# Editing a nanobody against a protein phosphatase

The target is a protein phosphatase from Alphaproteobacteria: MDPFKVFEVAIGPGLLGMSRLPGLEGNFLTDIEVILDWNPTTIISLTEKKEMKVLGSRNFISNVTNEKISWLHFPIKDFGIVEKQQEVFWELISKNIRQQIDGGGRILIHCRGGCGRTGMIVLRVMIEFGEDPDKALKRLRKIRPCAVETKPQETWARSFCASEIEK

The starting nanobody, numbered sequentially: EVQLVESGGGVVQPGGSLRLSCAASGFTLSRVDMSWVRQAPGKGPEWVSWIIGLGGQTFYADSVKGRFTISRDNSKNTLYLQMNSLRPEDTALYYCATDASVDPDEDSSSQGTLVTVSS

Predicted complex (target, then binder):
């Protein structure tokens, strides 16, 4: 198993970080320290609540929000995409992400493995910021080779239309 | 250590108003996206309203738009749901949650607060 680390993707004036679920292998406090040392302004958890039950009595939210870090929980089914009923939440979340990035923010995004769901969301943000989709995926996979685990995830990330943002 | 405690429910006539409270402890509420969810007897959970932590943007289910208002008081670490023009179909157990959506298979750790709208 590779060491826990944050994979960094530069976007505009800000940074996205990618990681797996901290504490998945019983090292919660150590993994959280790696995230905190990366100095995020926001952490976005894509894991479902049932996936986070493996952390037992440790609570992710109190360990990060009391460090002046915002926590956003946007659960996505493992190996899944943003579903139709979630698209309205995504529209607001992506606007929030863009505002933070434009301000030089550092956003940590994780799922269980830090590959599929995390890769999908990071790829979508890269494209929303104007990067060519093919170049974005190549760059992302150079940083995190496992990024975007399924074809539906790739398709969802690529389905962005620029006119949806400029409004 | 993380706790969410709902209050403010009760019995009210159609057209009435209630304000629900969700007191948070163990974390800083203004740094977390929060939602209100309701569950009518014998039915699955239904998302009602959502507020994003950073920036404070809000969103509402179509069934409650214009009648319900989500808000928070950061000094009290408390989330609110102002419910106006209540209808019998608003009868449900209401609870707050710390996510952007409701998975029908996920449970809240809180007890919720019961709202009954009946003449």

Every structure here is modeled, and every binding outcome is a prediction rather than a measurement.

## Val54 and Asp57

Q: Binder Leu54 touches target Gln100 and hydrogen-bonds through its backbone to target Asn96, which binder Gln57 grazes. Do valine in place of Leu54 and aspartate in place of Gln57 improve affinity?

A: No, predicted affinity is about equal, so the starting design remains the current lead. Asp57 forms a salt bridge with target Lys95, perhaps offsetting the lost Gln100 contact.

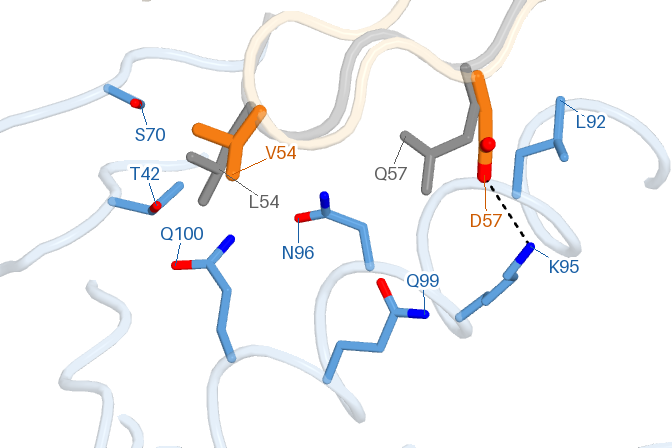
Val54 and Asp57 near target Lys95, Asn96 and Gln100, with old side chains gray, new ones orange and target residues blue. These views use one predicted model apiece and draw its polar contacts as dashes; a bond that most other predictions lack is treated as absent in the text.

## Arg27, Lys31 and Leu59

Q: Binder Phe27 meets target Ile61, Arg31 the target's Thr65–Ser70 stretch, and Phe59 target Val88 and Leu92. Is binding better with arginine in place of Phe27, lysine in place of Arg31 and leucine in place of Phe59?

A: No, it is predicted to be worse. Leu59 keeps its neighbors, but Arg27 shifts to target Ser62 and Lys31 releases the target loop. Either could contribute.

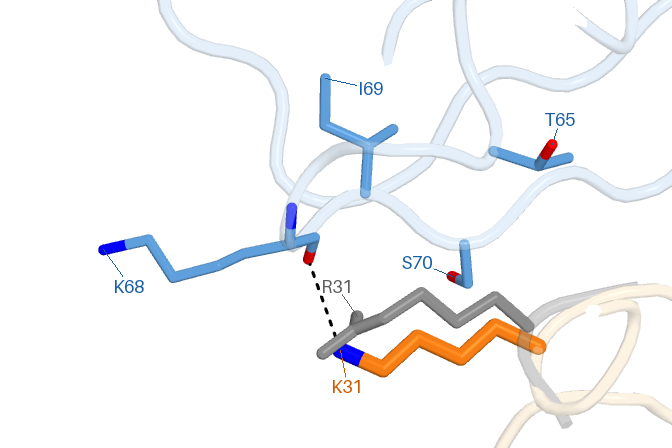
Lysine in place of Arg31, near target Lys68 and Ser70.

## Ser33, Asp57 and Glu103

Q: Binder Asp33 contacts target Leu72 and His73, while Gln57 and Asp103 touch little. Do serine in place of Asp33, aspartate in place of Gln57 and glutamate in place of Asp103 cost us anything?

A: No, modeled binding gains, and all three carry forward. Ser33 pairs backbones with target Trp71, while the others scarcely engage. Removing a charge beside hydrophobic Leu72 may help.

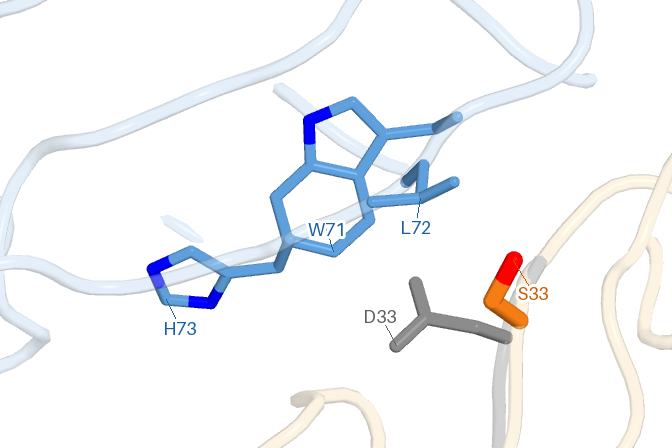
Serine in place of Asp33, beside target Trp71, Leu72 and His73.

## Ala53 and Val54

Q: Binder Gly53 has no steady partner, and Leu54 meets target Asn96 and Gln100. Is alanine in place of Gly53, with valine in place of Leu54, a gain, a loss or neutral?

A: A predicted gain, and both join the current lead. Ala53 brushes target Ser70 and Val54 keeps the same partners, so contacts hardly explain it.

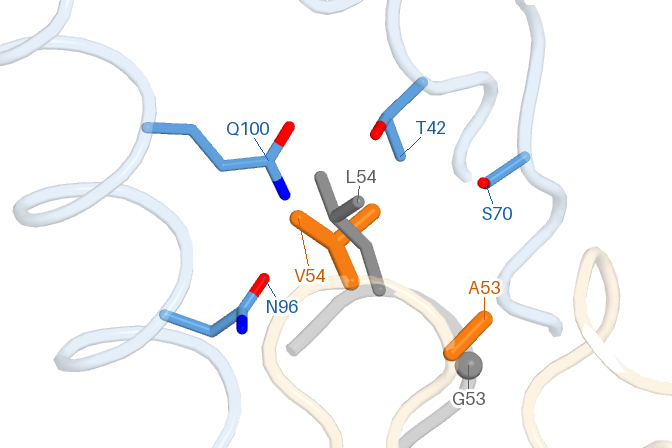
Ala53 and Val54 near target Ser70, Asn96 and Gln100.

## Tyr50, Val52 and Ile54

Q: Binder Trp50 covers target Leu72, Phe89, Leu92 and Ile93, while Ile52 and Val54 meet target Asn96. Should we avoid tyrosine in place of Trp50, valine in place of Ile52 and isoleucine in place of Val54?

A: Yes, computed binding drops. Ile54 adds target Ser70, but Tyr50 loses target Leu72 and Ile93, and Val52 loses target Leu92. Smaller side chains probably underfill this hydrophobic patch.

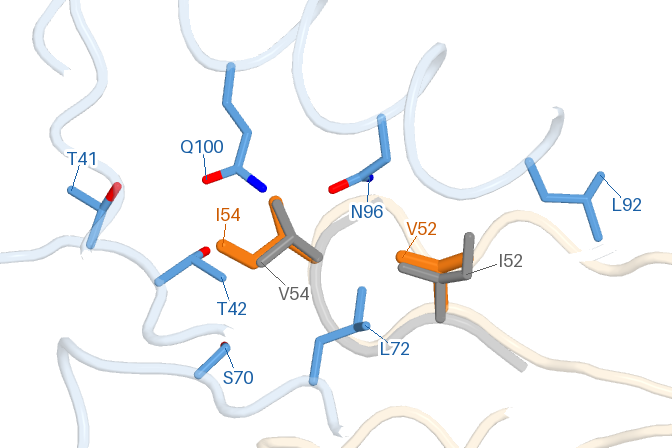
Val52 and Ile54 near target Ser70, Leu92 and Asn96.

## Gly101 and Ala105

Q: Binder Ser101 rests on target Pro75, and Asp105 on target Lys49. Do glycine in place of Ser101 and alanine in place of Asp105 give better affinity than the current lead has?

A: No, expected affinity is about equal, and neither is kept. Both contacts disappear, as does binder Asp107's salt bridge to target Lys53, suggesting these add little.

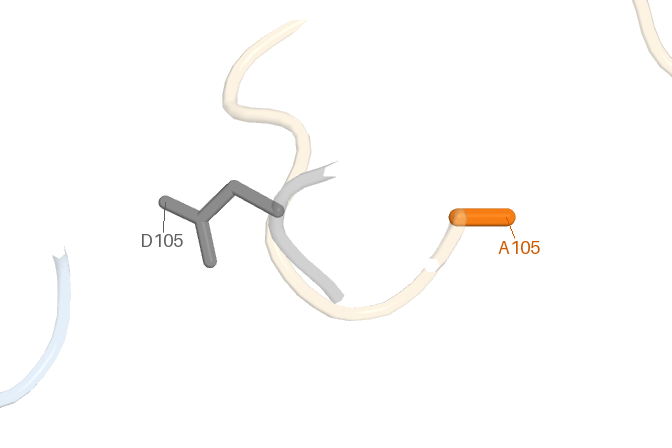
Alanine in place of Asp105, with the old binder overlaid on the new pose.

## Leu53, Glu104 and Pro107

Q: Binder Ala53 grazes target Ser70, Pro104 grazes target Lys49, and Asp107 pairs with target Lys53. Does binding improve with leucine in place of Ala53, glutamate in place of Pro104 and proline in place of Asp107?

A: No, the prediction is worse. None of the new residues makes steady contact. Binder Glu103 now lies near target Glu48, so repulsion may contribute, as may proline's rigidity.

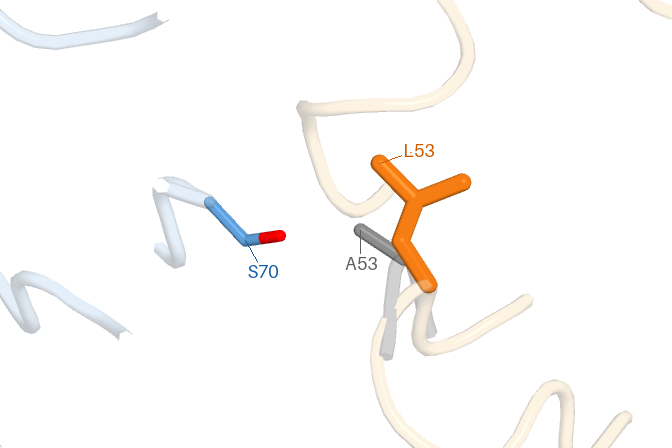
Leucine in place of Ala53, near target Ser70.

## Ala32 and Asp33

Q: Binder Val32 and Ser33 lie along target Trp71 and Leu72. Is there a cost to alanine in place of Val32 and aspartate in place of Ser33?

A: Yes, a large loss of predicted binding. Ala32 touches target Ile61 instead of Trp71, and binder Trp50 leaves target Leu72. Reduced packing and the restored charge may outweigh Asp33's hydrogen bond to target His73.

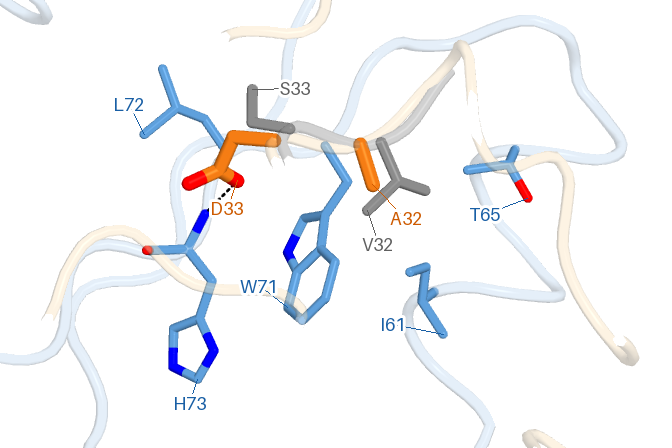
Ala32 and Asp33 near target Ile61, Trp71 and His73.

## Leu27, Tyr31 and Lys32

Q: Binder Phe27 touches target Ile61, Arg31 hydrogen-bonds to the target loop, and Val32 touches target Trp71. How should we label leucine in place of Phe27, tyrosine in place of Arg31 and lysine in place of Val32?

A: A large predicted loss. No reliable complex emerges, so contacts cannot explain it. Burying lysine's charge is one possible problem.

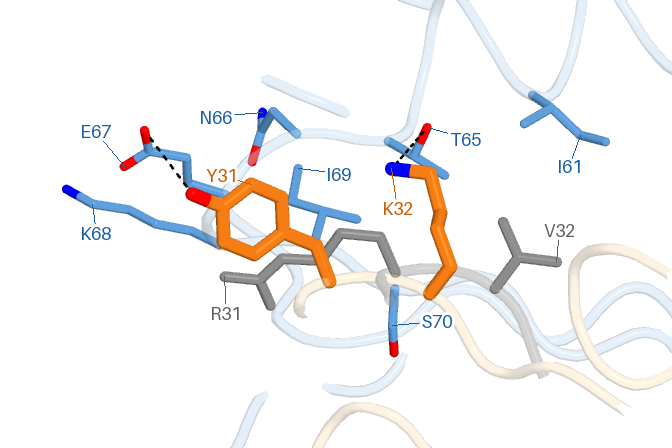
Tyr31 and Lys32 with target Ile61, Asn66 and Glu67.

## Asn31, Trp32 and Val104

Q: Binder Arg31 holds target Asn66 and Glu67, Val32 meets target Trp71, and Pro104 skims target Lys49. Should we avoid asparagine in place of Arg31, tryptophan in place of Val32 and valine in place of Pro104?

A: Yes, modeled binding falls sharply, and the binder's placement becomes uncertain. Tryptophan may be too bulky here, though nothing isolates it.

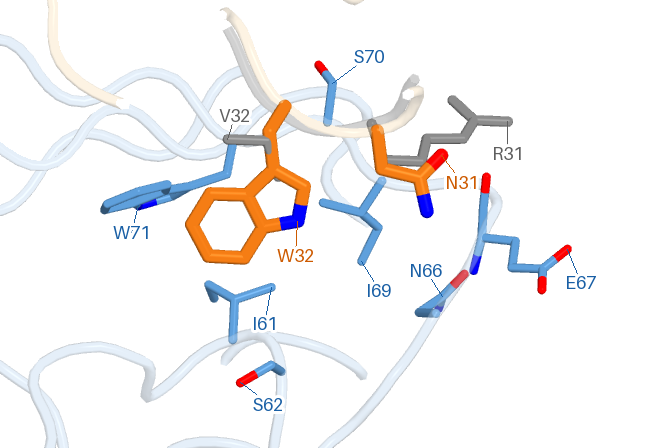
Asn31 and Trp32 with target Ile61, Asn66 and Trp71.

## Ile27 and Leu50

Q: Binder Phe27 sits against target Ile61, and Trp50 spans the target's hydrophobic patch. Do isoleucine in place of Phe27 and leucine in place of Trp50 raise affinity?

A: No, predicted affinity is far poorer. Ile27 retains its partner, but Leu50 only brushes target Phe89 and Leu92. As with tyrosine, the likely problem is losing tryptophan's broad surface.

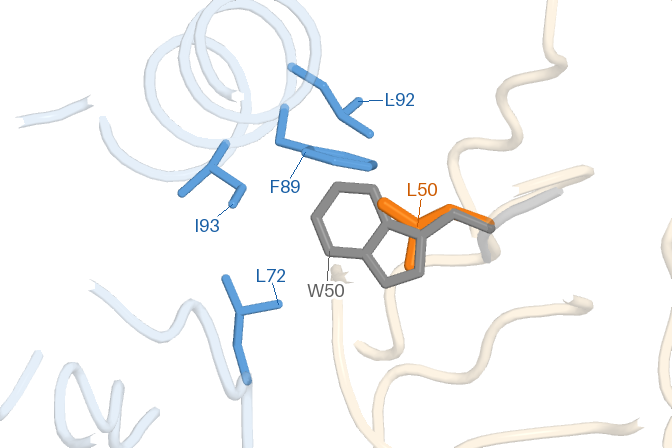
Leucine in place of Trp50, with target Leu72, Phe89, Leu92 and Ile93.

## Ile31 and Trp105

Q: Binder Arg31 hydrogen-bonds to the target loop's backbone, and Asp105 touches target Lys49. Is binding better with isoleucine in place of Arg31 and tryptophan in place of Asp105?

A: No, it is computed to be worse. Trp105 keeps its partner and Ile31 still touches the loop, but isoleucine's side chain cannot donate hydrogen bonds, which probably matters.

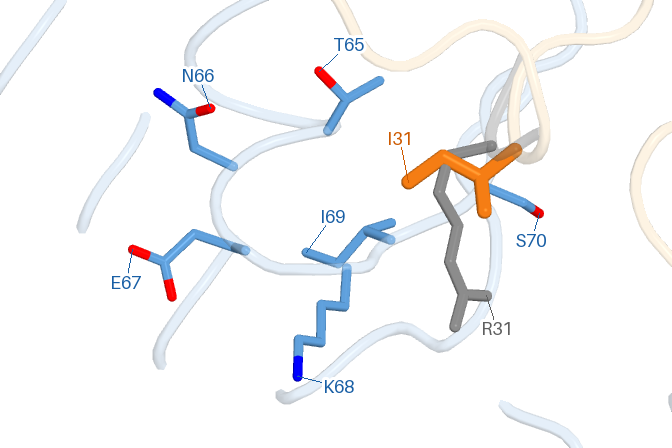
Isoleucine in place of Arg31, near target Thr65 through Ser70.

## Tyr59 and Asn99

Q: Binder Phe59 contacts target Val88 and Leu92, and Asp99 forms a salt bridge with target Lys49. Do tyrosine in place of Phe59 and asparagine in place of Asp99 cost anything?

A: No, predicted binding holds, though the current lead stays unchanged. The Val88 contact and the salt bridge both vanish, so neither appears essential.

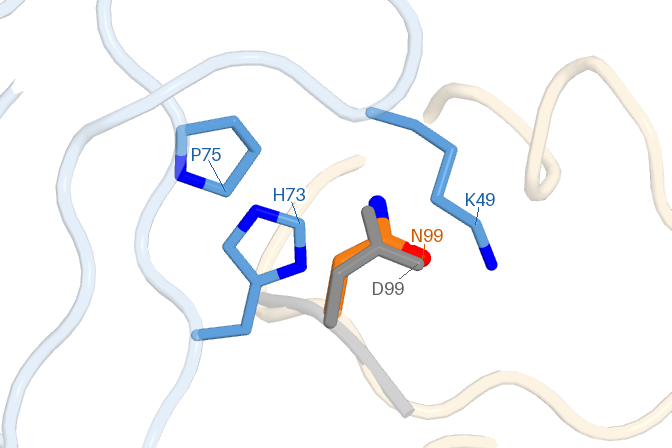
Asparagine in place of Asp99, near target Lys49, His73 and Pro75.

## Glu50 and His52

Q: Binder Trp50 and Ile52 share target Leu92 in the hydrophobic patch. Is glutamate in place of Trp50, with histidine in place of Ile52, a gain, a loss or neutral?

A: A large predicted loss, with no trustworthy pose to inspect. Charged and polar groups presumably suit this oily surface poorly.

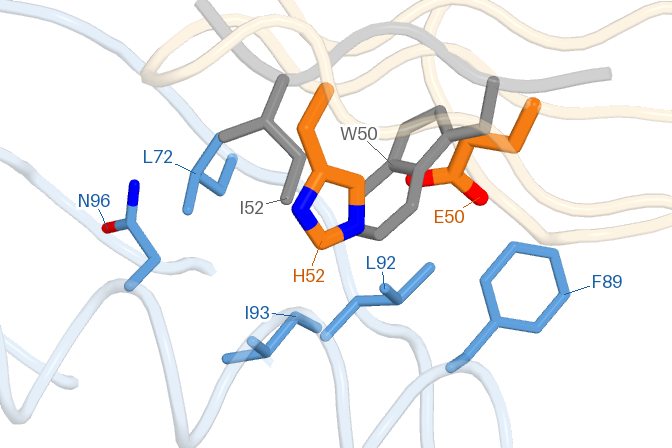
Glu50 and His52 with target Leu72, Phe89 and Leu92.

## Val31, Gln52 and Tyr98

Q: Binder Arg31 grips the target loop, Ile52 meets target Leu92 and Asn96, and Thr98 meets target Ile61. Should we avoid valine in place of Arg31, glutamine in place of Ile52 and tyrosine in place of Thr98?

A: Yes, expected binding drops in this step. Gln52 hydrogen-bonds to target Leu92's backbone and Tyr98 adds target Trp71, but these may not repay the loss of arginine's hydrogen bonds.

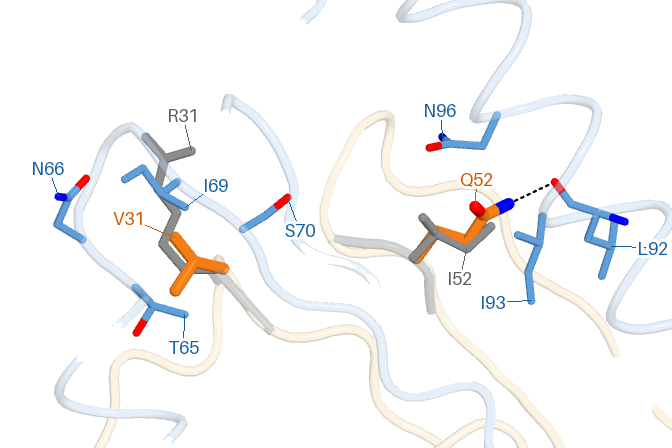
Val31 and Gln52 near target Thr65, Ser70 and Leu92.

## Tyr33 and Leu100

Q: Binder Ser33 and Ala100 pair backbones with target Trp71 and His73, and Ala100 touches target Phe74 and Phe89. Do tyrosine in place of Ser33 and leucine in place of Ala100 improve affinity?

A: Yes, predicted affinity is better, and both are kept. The backbone pairing survives, Tyr33 hydrogen-bonds to target Asn96 and Gln100, and Leu100 reaches target Ile93. Together they probably fill space between the target's strand and helix.

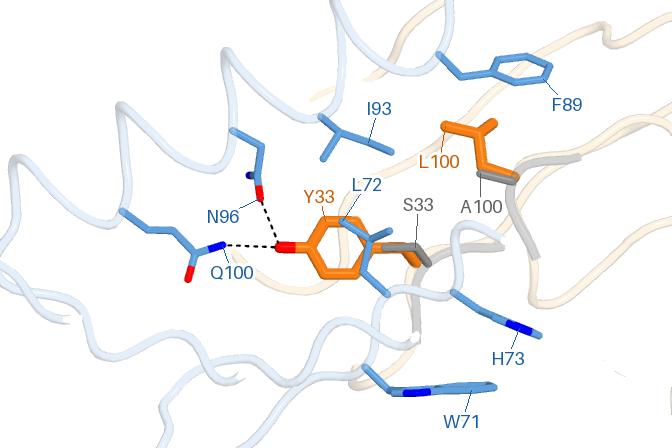
Tyr33 and Leu100 near target Trp71, Ile93, Asn96 and Gln100.

## Ala33 and Asp106

Q: Binder Tyr33 reaches from target Trp71 to Asn96 and Gln100, while binder Glu106 has no steady partner. Is binding better with alanine in place of Tyr33 and aspartate in place of Glu106?

A: No, modeled binding is worse. Asp106 merely grazes target Lys49. Ala33 keeps the backbone pairing but cannot reach the helix, the likelier cause.

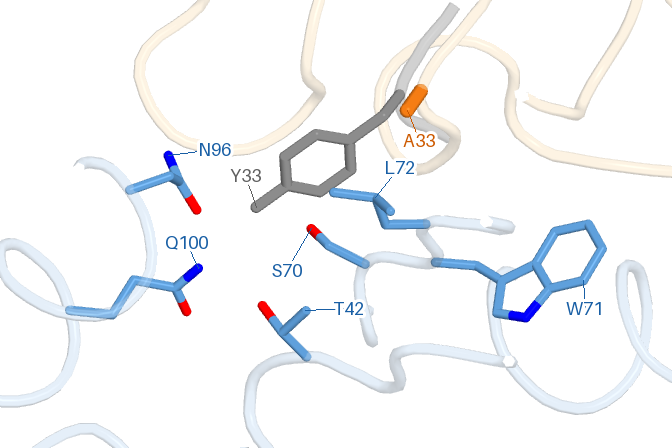
Alanine in place of Tyr33, near target Trp71, Asn96 and Gln100.

## What this target wants

The best design, predicted to bind far better than the start, carries Tyr33, Ala53, Val54, Asp57, Leu100 and Glu103: EVQLVESGGGVVQPGGSLRLSCAASGFTLSRVYMSWVRQAPGKGPEWVSWIIAVGGDTFYADSVKGRFTISRDNSKNTLYLQMNSLRPEDTALYYCATDLSVEPDEDSSSQGTLVTVSS

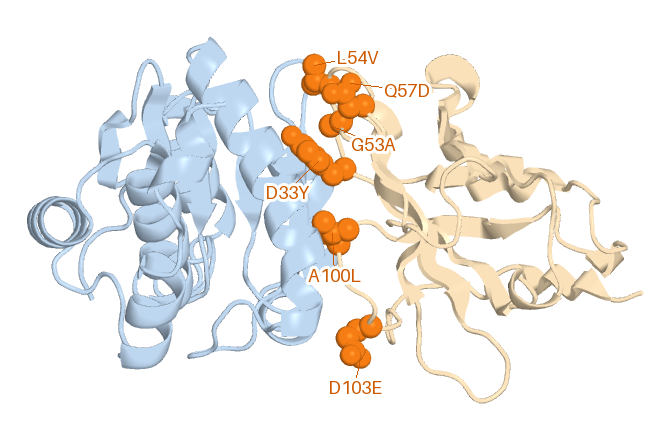
The final complex, with target pale blue, binder pale orange and changed side chains as orange spheres.

The predictions favor a binder whose positions 33 and 100 pair with the target's strand backbone while their side chains reach its helix: tyrosine at 33 for packing and hydrogen bonds, leucine at 100 for hydrophobic contact. They also favor tryptophan at 50 over the hydrophobic patch, arginine at 31 against the loop backbone, valine at 32 and phenylalanine at 27.

They disfavor smaller or charged residues at binder position 50 and every replacement tried at 27, 31 and 32, while individual salt bridges to target Lys49 and Lys53 appear dispensable. Because every step combines changes, each single-position preference remains an inference.